# Reading an antibody interface on a DUF4258 domain

The target is a DUF4258 domain-containing protein from Hyphomicrobiales, a member of a family named for having no assigned function. The binder is an antibody Fv, a heavy and a light variable domain. Every structure and every change in binding described here was computed, and none was measured.

Target sequence: MRKPLHFTLHAEPVMSERQLQRAWIERPVYEPEWREADPSGPPKERRYRRLPECDGRIVRVICLETETAIRIITAFLDRKARMPQ

Starting design, heavy then light chain: VH: DVQLQESGPSLVKPSQTLSLTCSVTGDSISSKYWSWIRKFPGNRLEYMGYVDKKGNAYYNPSLKSRISITRDTSKNQYYLDLNSVTTEDTATYYCANHNSSYWGQGTLVTVSA VL: DIVLTQSPATLSVTPGNSVSLSCRASQSIFFILHWYQQKSHESPRLLIKYDSESASGIPSRFSGSGSGTDFTLSINSVETEDFGMYFCQQLNQNPHTFGGGTKLEIK

Here is the predicted structure of the unmutated complex.
């Protein structure tokens, strides 16, 4: 079963300003190409995926997974991200 | 269920190293993050640090040069070493899982000459 | 470090009445805040995780709300076993700091 995504009050305005569709957030969250701990430490993490919908650019989603949901904190196109070997 | 239990000395002299053990049952320490937290007289809580799934540690900068958190996965234990203690390190020490849903019972460590 | 300011320091209440405890962060921690209860001679007990999610086995009279910098723990119809210390903790940024606590005592 897929956990529901809950967008924070912070995430909604950011996504609107950056013109990020929810589908572009959902794919990295559910089907990340890679993930790593956020530099601020657990429980936050970063999930990444290259998306054809975004001209092959990489979307980074900062999120926190609880027992009941995956909470979306913010997202953006990450021009510096590089898939680990 | 997951259970954590602290063990170690209750009295440590100034300038010595405080060494504590947390024994974990009901979960593997290699699969989670595990923390040390202390409570000073006067009800102030201080987050000391954690050890991650790979055995790497994060330390509160306030303790950086004095603290070490390590683990032994074969014994399912993790450890606190606090060097060069002073009376200001007198506190109740707790081990806890990282999201702090499980806590040990706490052990009072007094630093006194 | 992120500073959590809890208020009031002491809150006196008659059993049966409802109370709200405040935790204010020095910068946004989004929703990444836990609430704990600690009674005398006991370890802290997780009440609320991630602002508003009840921990396992916690009575429904406890609830959390807020976001960003302002967070509240509400206790509806306080019971005699609820008296003790209450702490908030942020987990948004290392070190995962705690608030100074609120003592809930009988009026």
């Amino acid at each position: 079963m897929r956990k529901p995504l809950h967008f924070t009050l912070h995430a909604e305005p950011v996504m609107s300003e950056r013109q990020l569709q929810r589908a572009w957030i959902e794919r990295p969250v559910y089907e990340p190409e890679w993930r790593e701990a956020d530099p601020s430490g657990p429980p936050k993490e970063r999930r990444y995926r290259r998306l054809p919908e975004c001209d092959g650019r990489i979307v980074r989603v900062i999120c926190l997974e609880t027992e009941t949901a995956i909470r979306i904190i913010t997202a953006f196109l990450d021009r510096k991200a590089r898939m680990p070997q | 269920d997951v259970q954590l239990q602290e063990s170690g000395p209750s009295l440590v002299k100034p300038s010595q190293t405080l060494s504590l053990t947390c024994s974990v049952t009901g979960d593997s320490i290699s699969s989670k993050y595990w923390s040390w937290i202390r409570k000073f007289p006067g009800n102030r809580l201080e987050y000391m640090g954690y050890v991650d799934k790979k055995g790497n540690a994060y330390y509160n900068p306030s303790l950086k040069s004095r603290i070490s958190i390590t683990r032994d996965t074969s014994k399912n234990q993790y450890y606190l070493d606090l060097n060069s203690v002073t009376t200001e390190d007198t506190a109740t020490y707790y081990c806890a899982n990282h999201n702090s849903s499980y806590w040990g019972q706490g052990t009072l460590v007094t630093v006194s000459a | 470090d992120i500073v959590l300011t809890q208020s009031p320091a002491t809150l006196s209440v008659t059993p049966g009445n409802s109370v709200s405890l405040s935790c204010r962060a020095s910068q946004s921690i989004f929703f990444i805040l836990h609430w704990y209860q600690q009674k005398s001679h006991e370890s802290p007990r997780l009440l609320i995780k991630y602002d508003s999610e009840s921990a396992s086995g916690i009575p429904s009279r406890f609830s959390g709300s807020g976001s960003g910098t302002d967070f509240t723990l509400s206790i509806n119809s306080v019971e005699t076993e609820d008296f003790g210390m209450y702490f908030c903790q942020q987990l948004n940024q290392n070190p995962h700091t705690f608030g100074g606590g609120t003592k809930l005592e009988i009026k």

Binder residues carry the prefix H: or L:, and residues without a prefix belong to the target. Numbering runs sequentially along each chain and follows no antibody scheme.

The site combines strand residues (A37, L64, R71, I73) with loop residues, notably S40 to K44 and T66 to T68. In the starting design, H:Y33, H:Y50 and H:H98 all packed on P42. The light chain covered the rest: L:F30, L:F31, L:I32 and L:Y50 lay over the strands and nearby loops, L:L91 met P43, and L:K49 and L:E53 formed salt bridges with E67 and R71.

## The proline loop, P42 and P43

The first mutant carried L:L91E. With this substitution, the binder was expected to bind less tightly, so the starting design remained the best so far. L:L91 sits in CDR-L3, where its greasy side chain packed on P43. The mutant could not be placed reliably, so its new contacts are unknown. A negative charge probably suits a proline surface less well than leucine does.

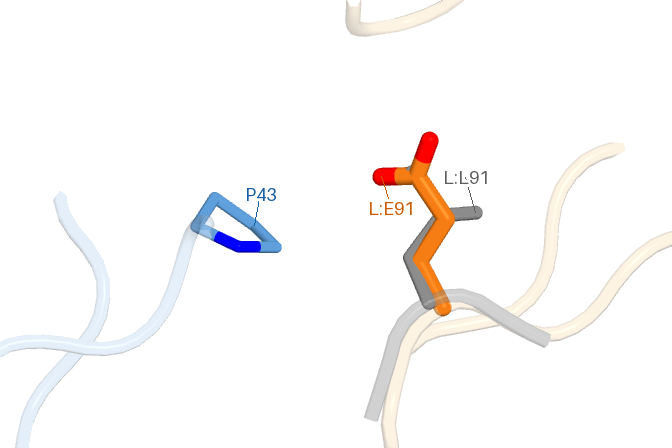
Close-up of L:L91E near target P43, with the old side chain gray, the new one orange and the target's residue blue. The close-ups each come from a single predicted structure, whose polar contacts are dashed; some don't hold up in repeat predictions, and the text doesn't count them.

Next came H:H98T, in CDR-H3. Predicted binding of the target after this substitution remained comparable, and the best design so far was left unchanged. H:H98 had packed on P42, while the smaller threonine held no steady contact. That contact was apparently not essential by itself.

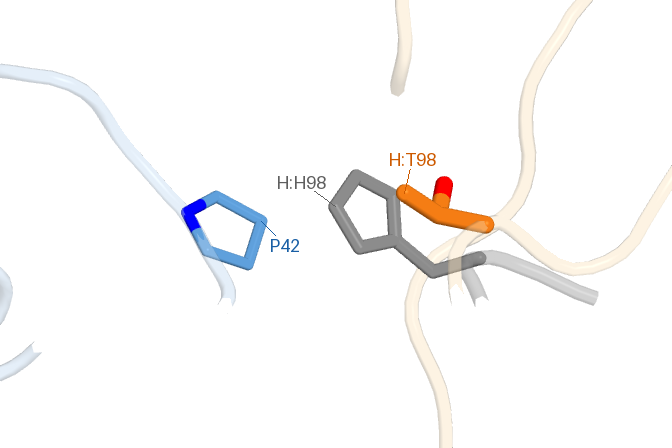
Close-up of H:H98T near target P42.

The next mutant combined H:H98I/L:Y50A/L:H96F. Its predicted affinity class was strongly compromised, and it was not carried forward. Before the change, H:H98 packed on P42, L:Y50 on L64 and T66, and the L:H96 side chain hydrogen-bonded to the backbone of P42. Phenylalanine cannot make that hydrogen bond, and alanine is far smaller than tyrosine. Without a trustworthy pose, the loss cannot be divided among the three.

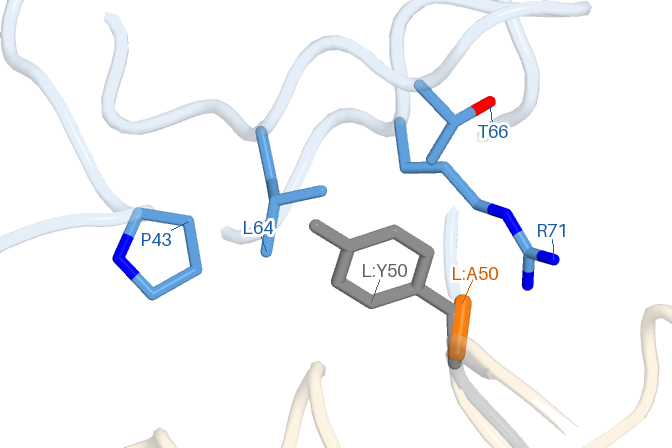
Close-up of L:Y50A, laid onto the earlier design's pose, near target P43, L64, T66 and R71.

## Heavy-chain tyrosines and CDR-L1

H:Y33F/H:Y50F/L:Q93P followed. The binder was altered at three places, and its predicted grip on the target was thereby loosened badly; the starting design stayed in front. Both tyrosines had packed on P42, and L:Q93 had made only slight contact with S40. The phenylalanines keep the rings but lose the hydroxyls, which may matter here. The proline could equally have disturbed CDR-L3, and the model gave no dependable pose to settle it.

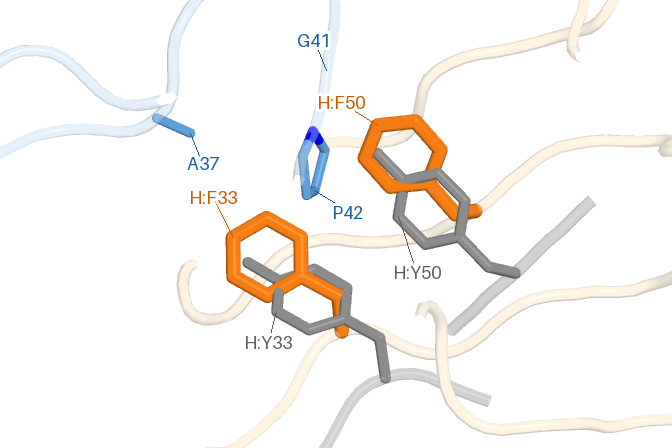
Close-up of H:Y33F and H:Y50F near target A37, G41 and P42.

L:F30N/L:I32D changed two residues in CDR-L1. The predicted binding outcome, with the best design so far as the point of comparison, was a large loss, and the pair was dropped. L:F30 had packed on H10 and I73, and L:I32 on P43, K44 and L64. Replacing two hydrophobic side chains with polar ones probably sacrificed favorable burial, though the mutant's own contacts could not be resolved.

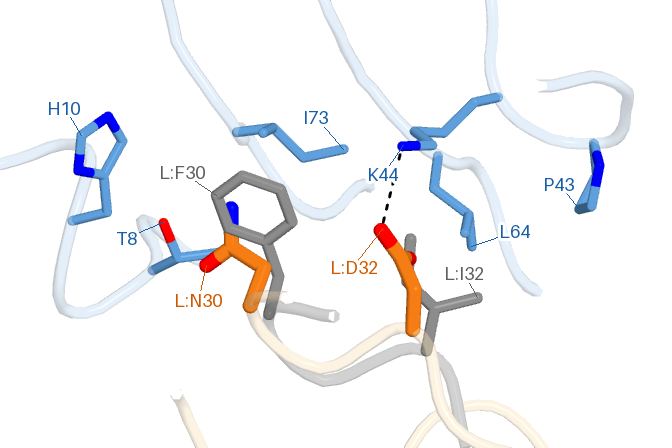
Close-up of L:F30N and L:I32D near target T8, H10, P43, K44, L64 and I73.

## CDR-L2 over L64 and T66

L:Y50K was tried alone. Introducing it was predicted to lower binding to the target by a wide margin, so the best design so far did not change. L:Y50 had packed on L64 and T66. Lysine brings a charge and no ring, a likely poor exchange beside a leucine. No reliable pose showed where it went.

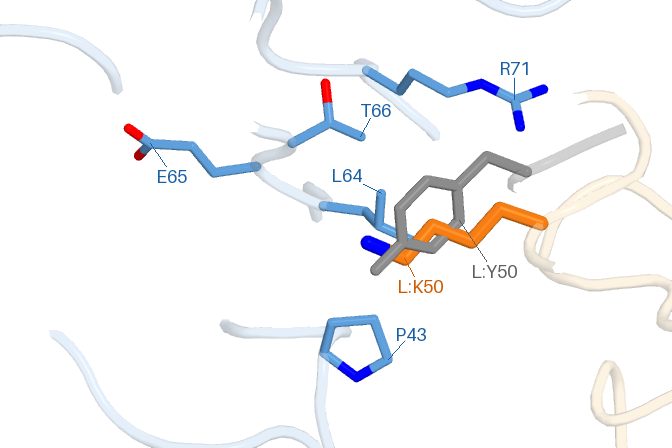
Close-up of L:Y50K near target P43, L64, E65, T66 and R71.

L:Y50M tested the same position with a hydrophobic side chain. With it, the binder was expected to bind far less tightly, and the tyrosine was kept. Methionine is greasy but not aromatic, so the ring itself probably matters against L64 and T66. Again, the mutant's contacts could not be read with confidence.

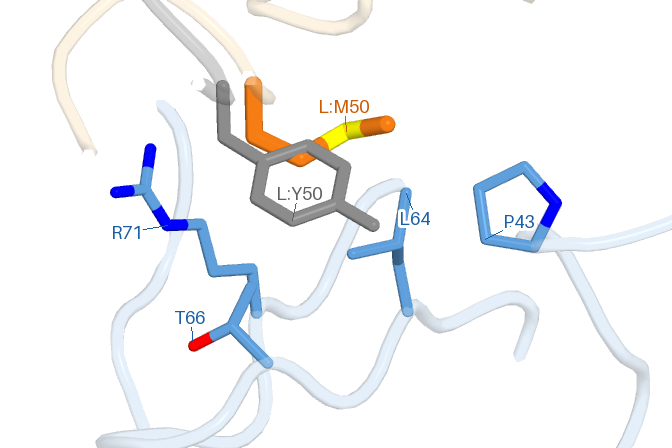
Close-up of L:Y50M near target P43, L64, T66 and R71.

The next mutant joined H:Y50F/L:F31S/L:L91D. Predicted binding of the target deteriorated sharply, and none of the three was retained. H:Y50 had packed on P42, L:F31 on T8, L64 and R71, and L:L91 on P43. Serine is much smaller than phenylalanine and aspartate is charged, so hydrophobic contact was probably lost. With no settled pose, the shares remain unknown.

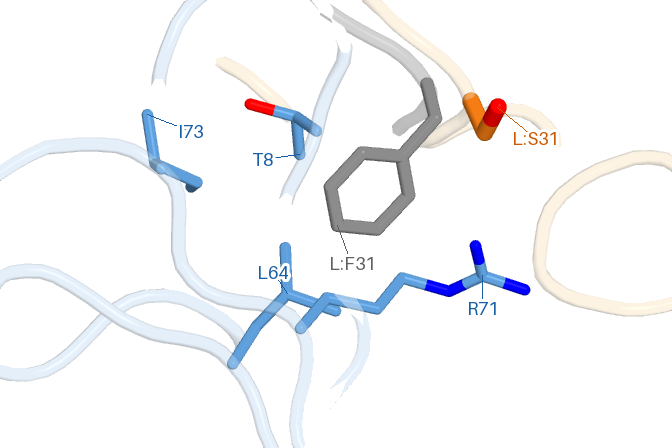
Close-up of L:F31S near target T8, L64, R71 and I73.

L:Y50I/L:S52Y altered two residues of CDR-L2. The predicted affinity class was compromised, though less severely than for the lone lysine or methionine, and the best design so far stood. L:Y50 had packed on L64 and T66, while L:S52 only grazed R71. Isoleucine again removes the ring. Whether the new tyrosine helped or hurt cannot be told, because the pose was uncertain.

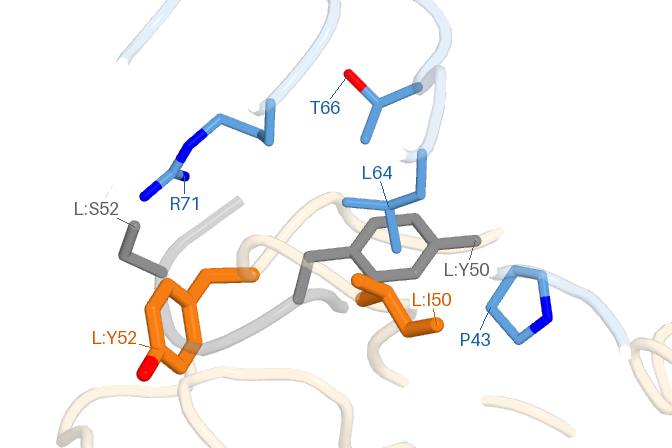
Close-up of L:Y50I and L:S52Y near target P43, L64, T66 and R71.

## Across the light-chain loops

H:Y50F/L:I32G/L:H96N came next. The binder was altered in both chains, and its predicted grip was thereby loosened greatly; the earlier design was kept. H:Y50 had packed on P42, L:I32 on P43, K44 and L64, and L:H96 had hydrogen-bonded to the P42 backbone. Glycine has no side chain to cover L64, a plausible part of the loss. The unresolved pose prevents a finer reading.

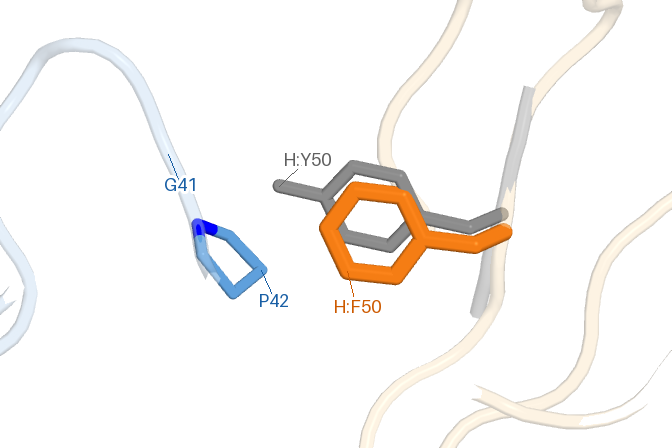
Close-up of H:Y50F, laid onto the earlier design's pose, near target G41 and P42.

L:F30L/L:Y50F/L:N94K changed three light-chain loops at once. The predicted binding outcome against the best design so far was a wash, so the starting design continued. L:L30 made only light contact with I73, but L:F50 packed on P43, L64 and T66, retaining the aromatic ring. L:K94 gained a side-chain hydrogen bond to the backbone of P39 and packed on S40, in place of a backbone-to-backbone bond with S40. Hydrogen bonds from L:N92 to S40 and from L:H96 to P42 disappeared. Gains and losses may have balanced.

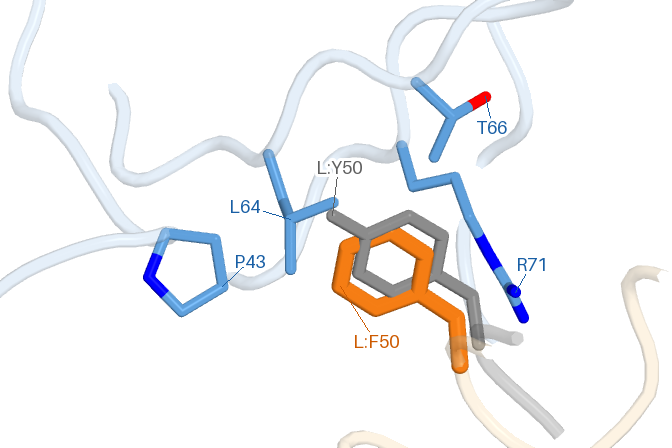
Close-up of L:Y50F near target P43, L64, T66 and R71.

The next mutant carried H:H98L/L:F30L/L:H96I. Introducing these three was predicted to raise binding to the target, and the mutant became the best design so far. H:L98 packed on P42 as the histidine had, and L:L30 kept I73 but not H10. L:I96 lost the side-chain bond to the P42 backbone, and L:N92 lost its backbone bond to S40. A hydrophobic leucine may suit P42 well, but the three changes were not separated.

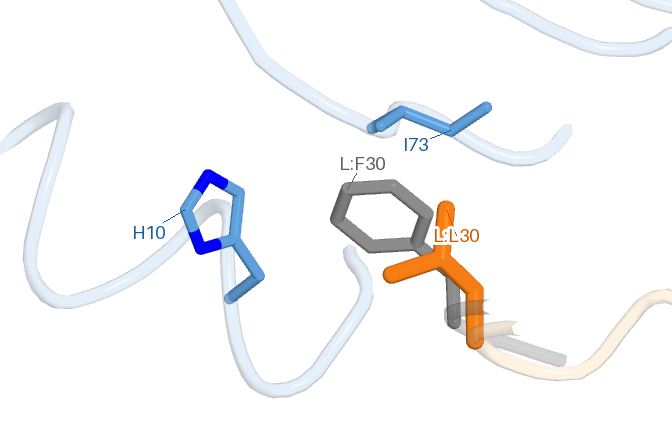
Close-up of L:F30L near target H10 and I73.

## CDR-H2 with CDR-L3, then CDR-L2

From there, H:N56S/L:I96H was made, the second substitution restoring the original histidine. With this pair, the binder was expected to bind more tightly, and both changes were carried forward. H:56 in CDR-H2 had no steady target contact before or after. L:H96 regained its side-chain hydrogen bond to the P42 backbone, which isoleucine cannot make. That is a likely contributor, although serine's share is unknown.

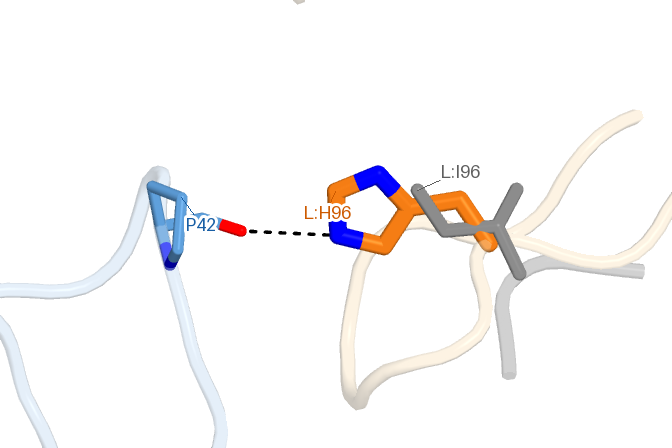
Close-up of L:I96H near target P42.

L:Y50A was now tested alone. Predicted binding of the target after this substitution deteriorated sharply, and the tyrosine stayed. In this background L:Y50 packed on P43, L64 and T66. Alanine is too small to replace that ring's contact surface, a probable reason for the loss, even though the mutant's pose was not trustworthy.

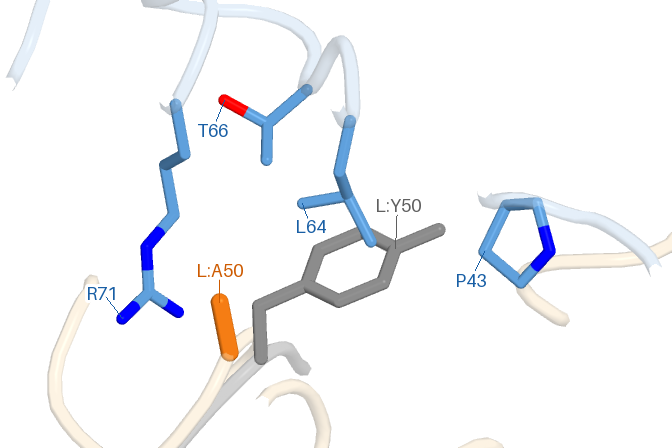
Close-up of L:Y50A near target P43, L64, T66 and R71.

## CDR-H3 and its neighbors

H:N99T was another single substitution. Its predicted affinity class was improved, and it joined the best design so far. H:N99 had only brushed P43, and threonine made no steady contact. L:Y50 also stopped packing on P43, and L:E53 lost a hydrogen bond to T68. The listed contacts do not explain the gain.

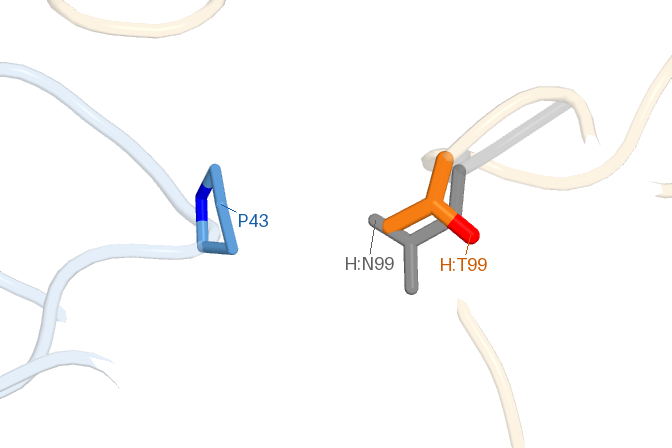
Close-up of H:N99T near target P43.

H:L98H/L:Q93K returned H:98 to histidine and put a lysine in CDR-L3. The binder was altered by the pair, and its predicted grip was thereby loosened severely; H:L98 and L:Q93 were kept. Histidine still packed on P42, and lysine, like glutamine, touched S40 only lightly. The backbone-to-backbone bond between L:N94 and S40 vanished, but that alone hardly accounts for so large a drop.

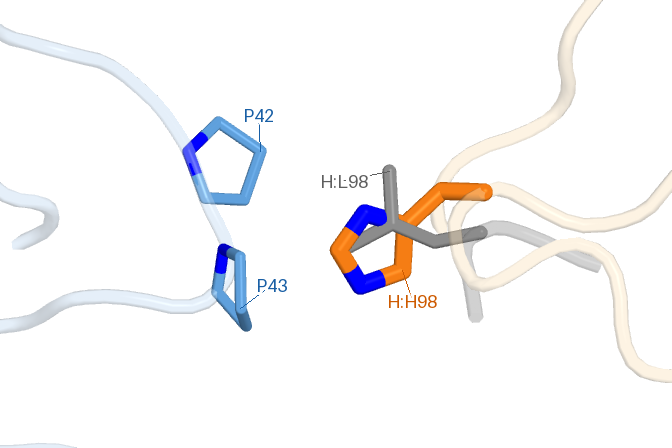
Close-up of H:L98H near target P42 and P43.

H:Y33F/L:L91Y changed CDR-H1 and CDR-L3. The predicted binding outcome, judged against the best design so far, was a large loss, and neither change was adopted. H:F33 still packed on P42, whereas L:Y91 made only faint contact with P42 and P43, where L:L91 had packed firmly on P43. The bulkier, more polar tyrosine may fit poorly, but the missing H:Y33 hydroxyl could also contribute.

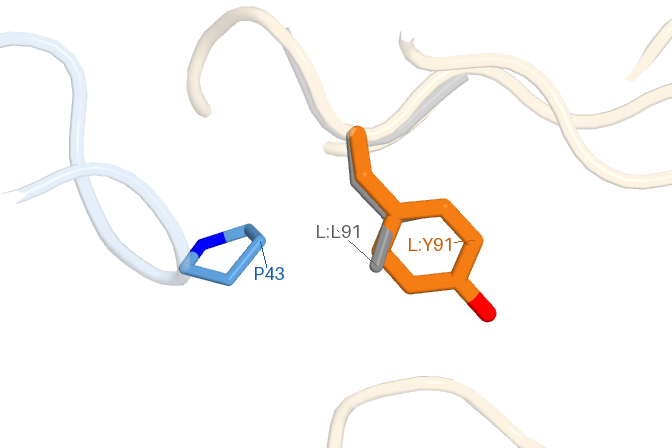
Close-up of L:L91Y near target P43.

## The resulting design

The best design overall was the one completed by H:N99T. It differs from the start by H:N56S/H:H98L/H:N99T/L:F30L, and it was predicted to bind far better, with moderate confidence in its interface.

Final design, heavy then light chain: VH: DVQLQESGPSLVKPSQTLSLTCSVTGDSISSKYWSWIRKFPGNRLEYMGYVDKKGSAYYNPSLKSRISITRDTSKNQYYLDLNSVTTEDTATYYCANLTSSYWGQGTLVTVSA VL: DIVLTQSPATLSVTPGNSVSLSCRASQSILFILHWYQQKSHESPRLLIKYDSESASGIPSRFSGSGSGTDFTLSINSVETEDFGMYFCQQLNQNPHTFGGGTKLEIK

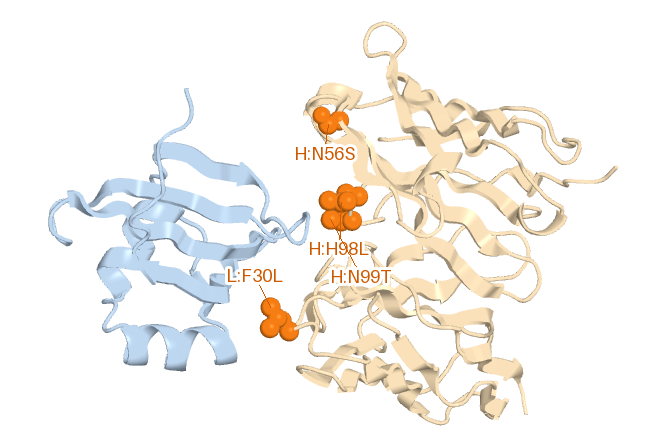
The whole final complex, with the target pale blue, the binder pale orange and the side chains that differ from the start shown as orange spheres.

## What this target wants from a binder

The clearest lesson concerns L:Y50. The predictions favor an aromatic side chain over L64 and T66: alanine, lysine and methionine each failed badly alone, while phenylalanine appeared in a mutant that held its ground. At L:91, beside P43, they favor leucine. Glutamate hurt by itself, and aspartate and tyrosine appeared only in losing combinations.

Around P42, the predictions favor keeping H:Y33 and H:Y50, though phenylalanine was never tested alone at either. H:98 is more forgiving: threonine was tolerated, and leucine arrived with a gain, but in company. A histidine at L:96 can bond to the P42 backbone and looks useful, yet isoleucine there did not prevent an improvement.

Facing the strands, hydrophobic residues look safest at L:30, L:31 and L:32, and leucine serves at L:30. The polar or very small replacements there all came in losing combinations, so the warning is provisional. L:K49 and L:E53 were never changed; their salt bridges with E67 and R71 are sensible to preserve. Finally, H:N99T is a reminder that a predicted gain can come without any new contact to explain it.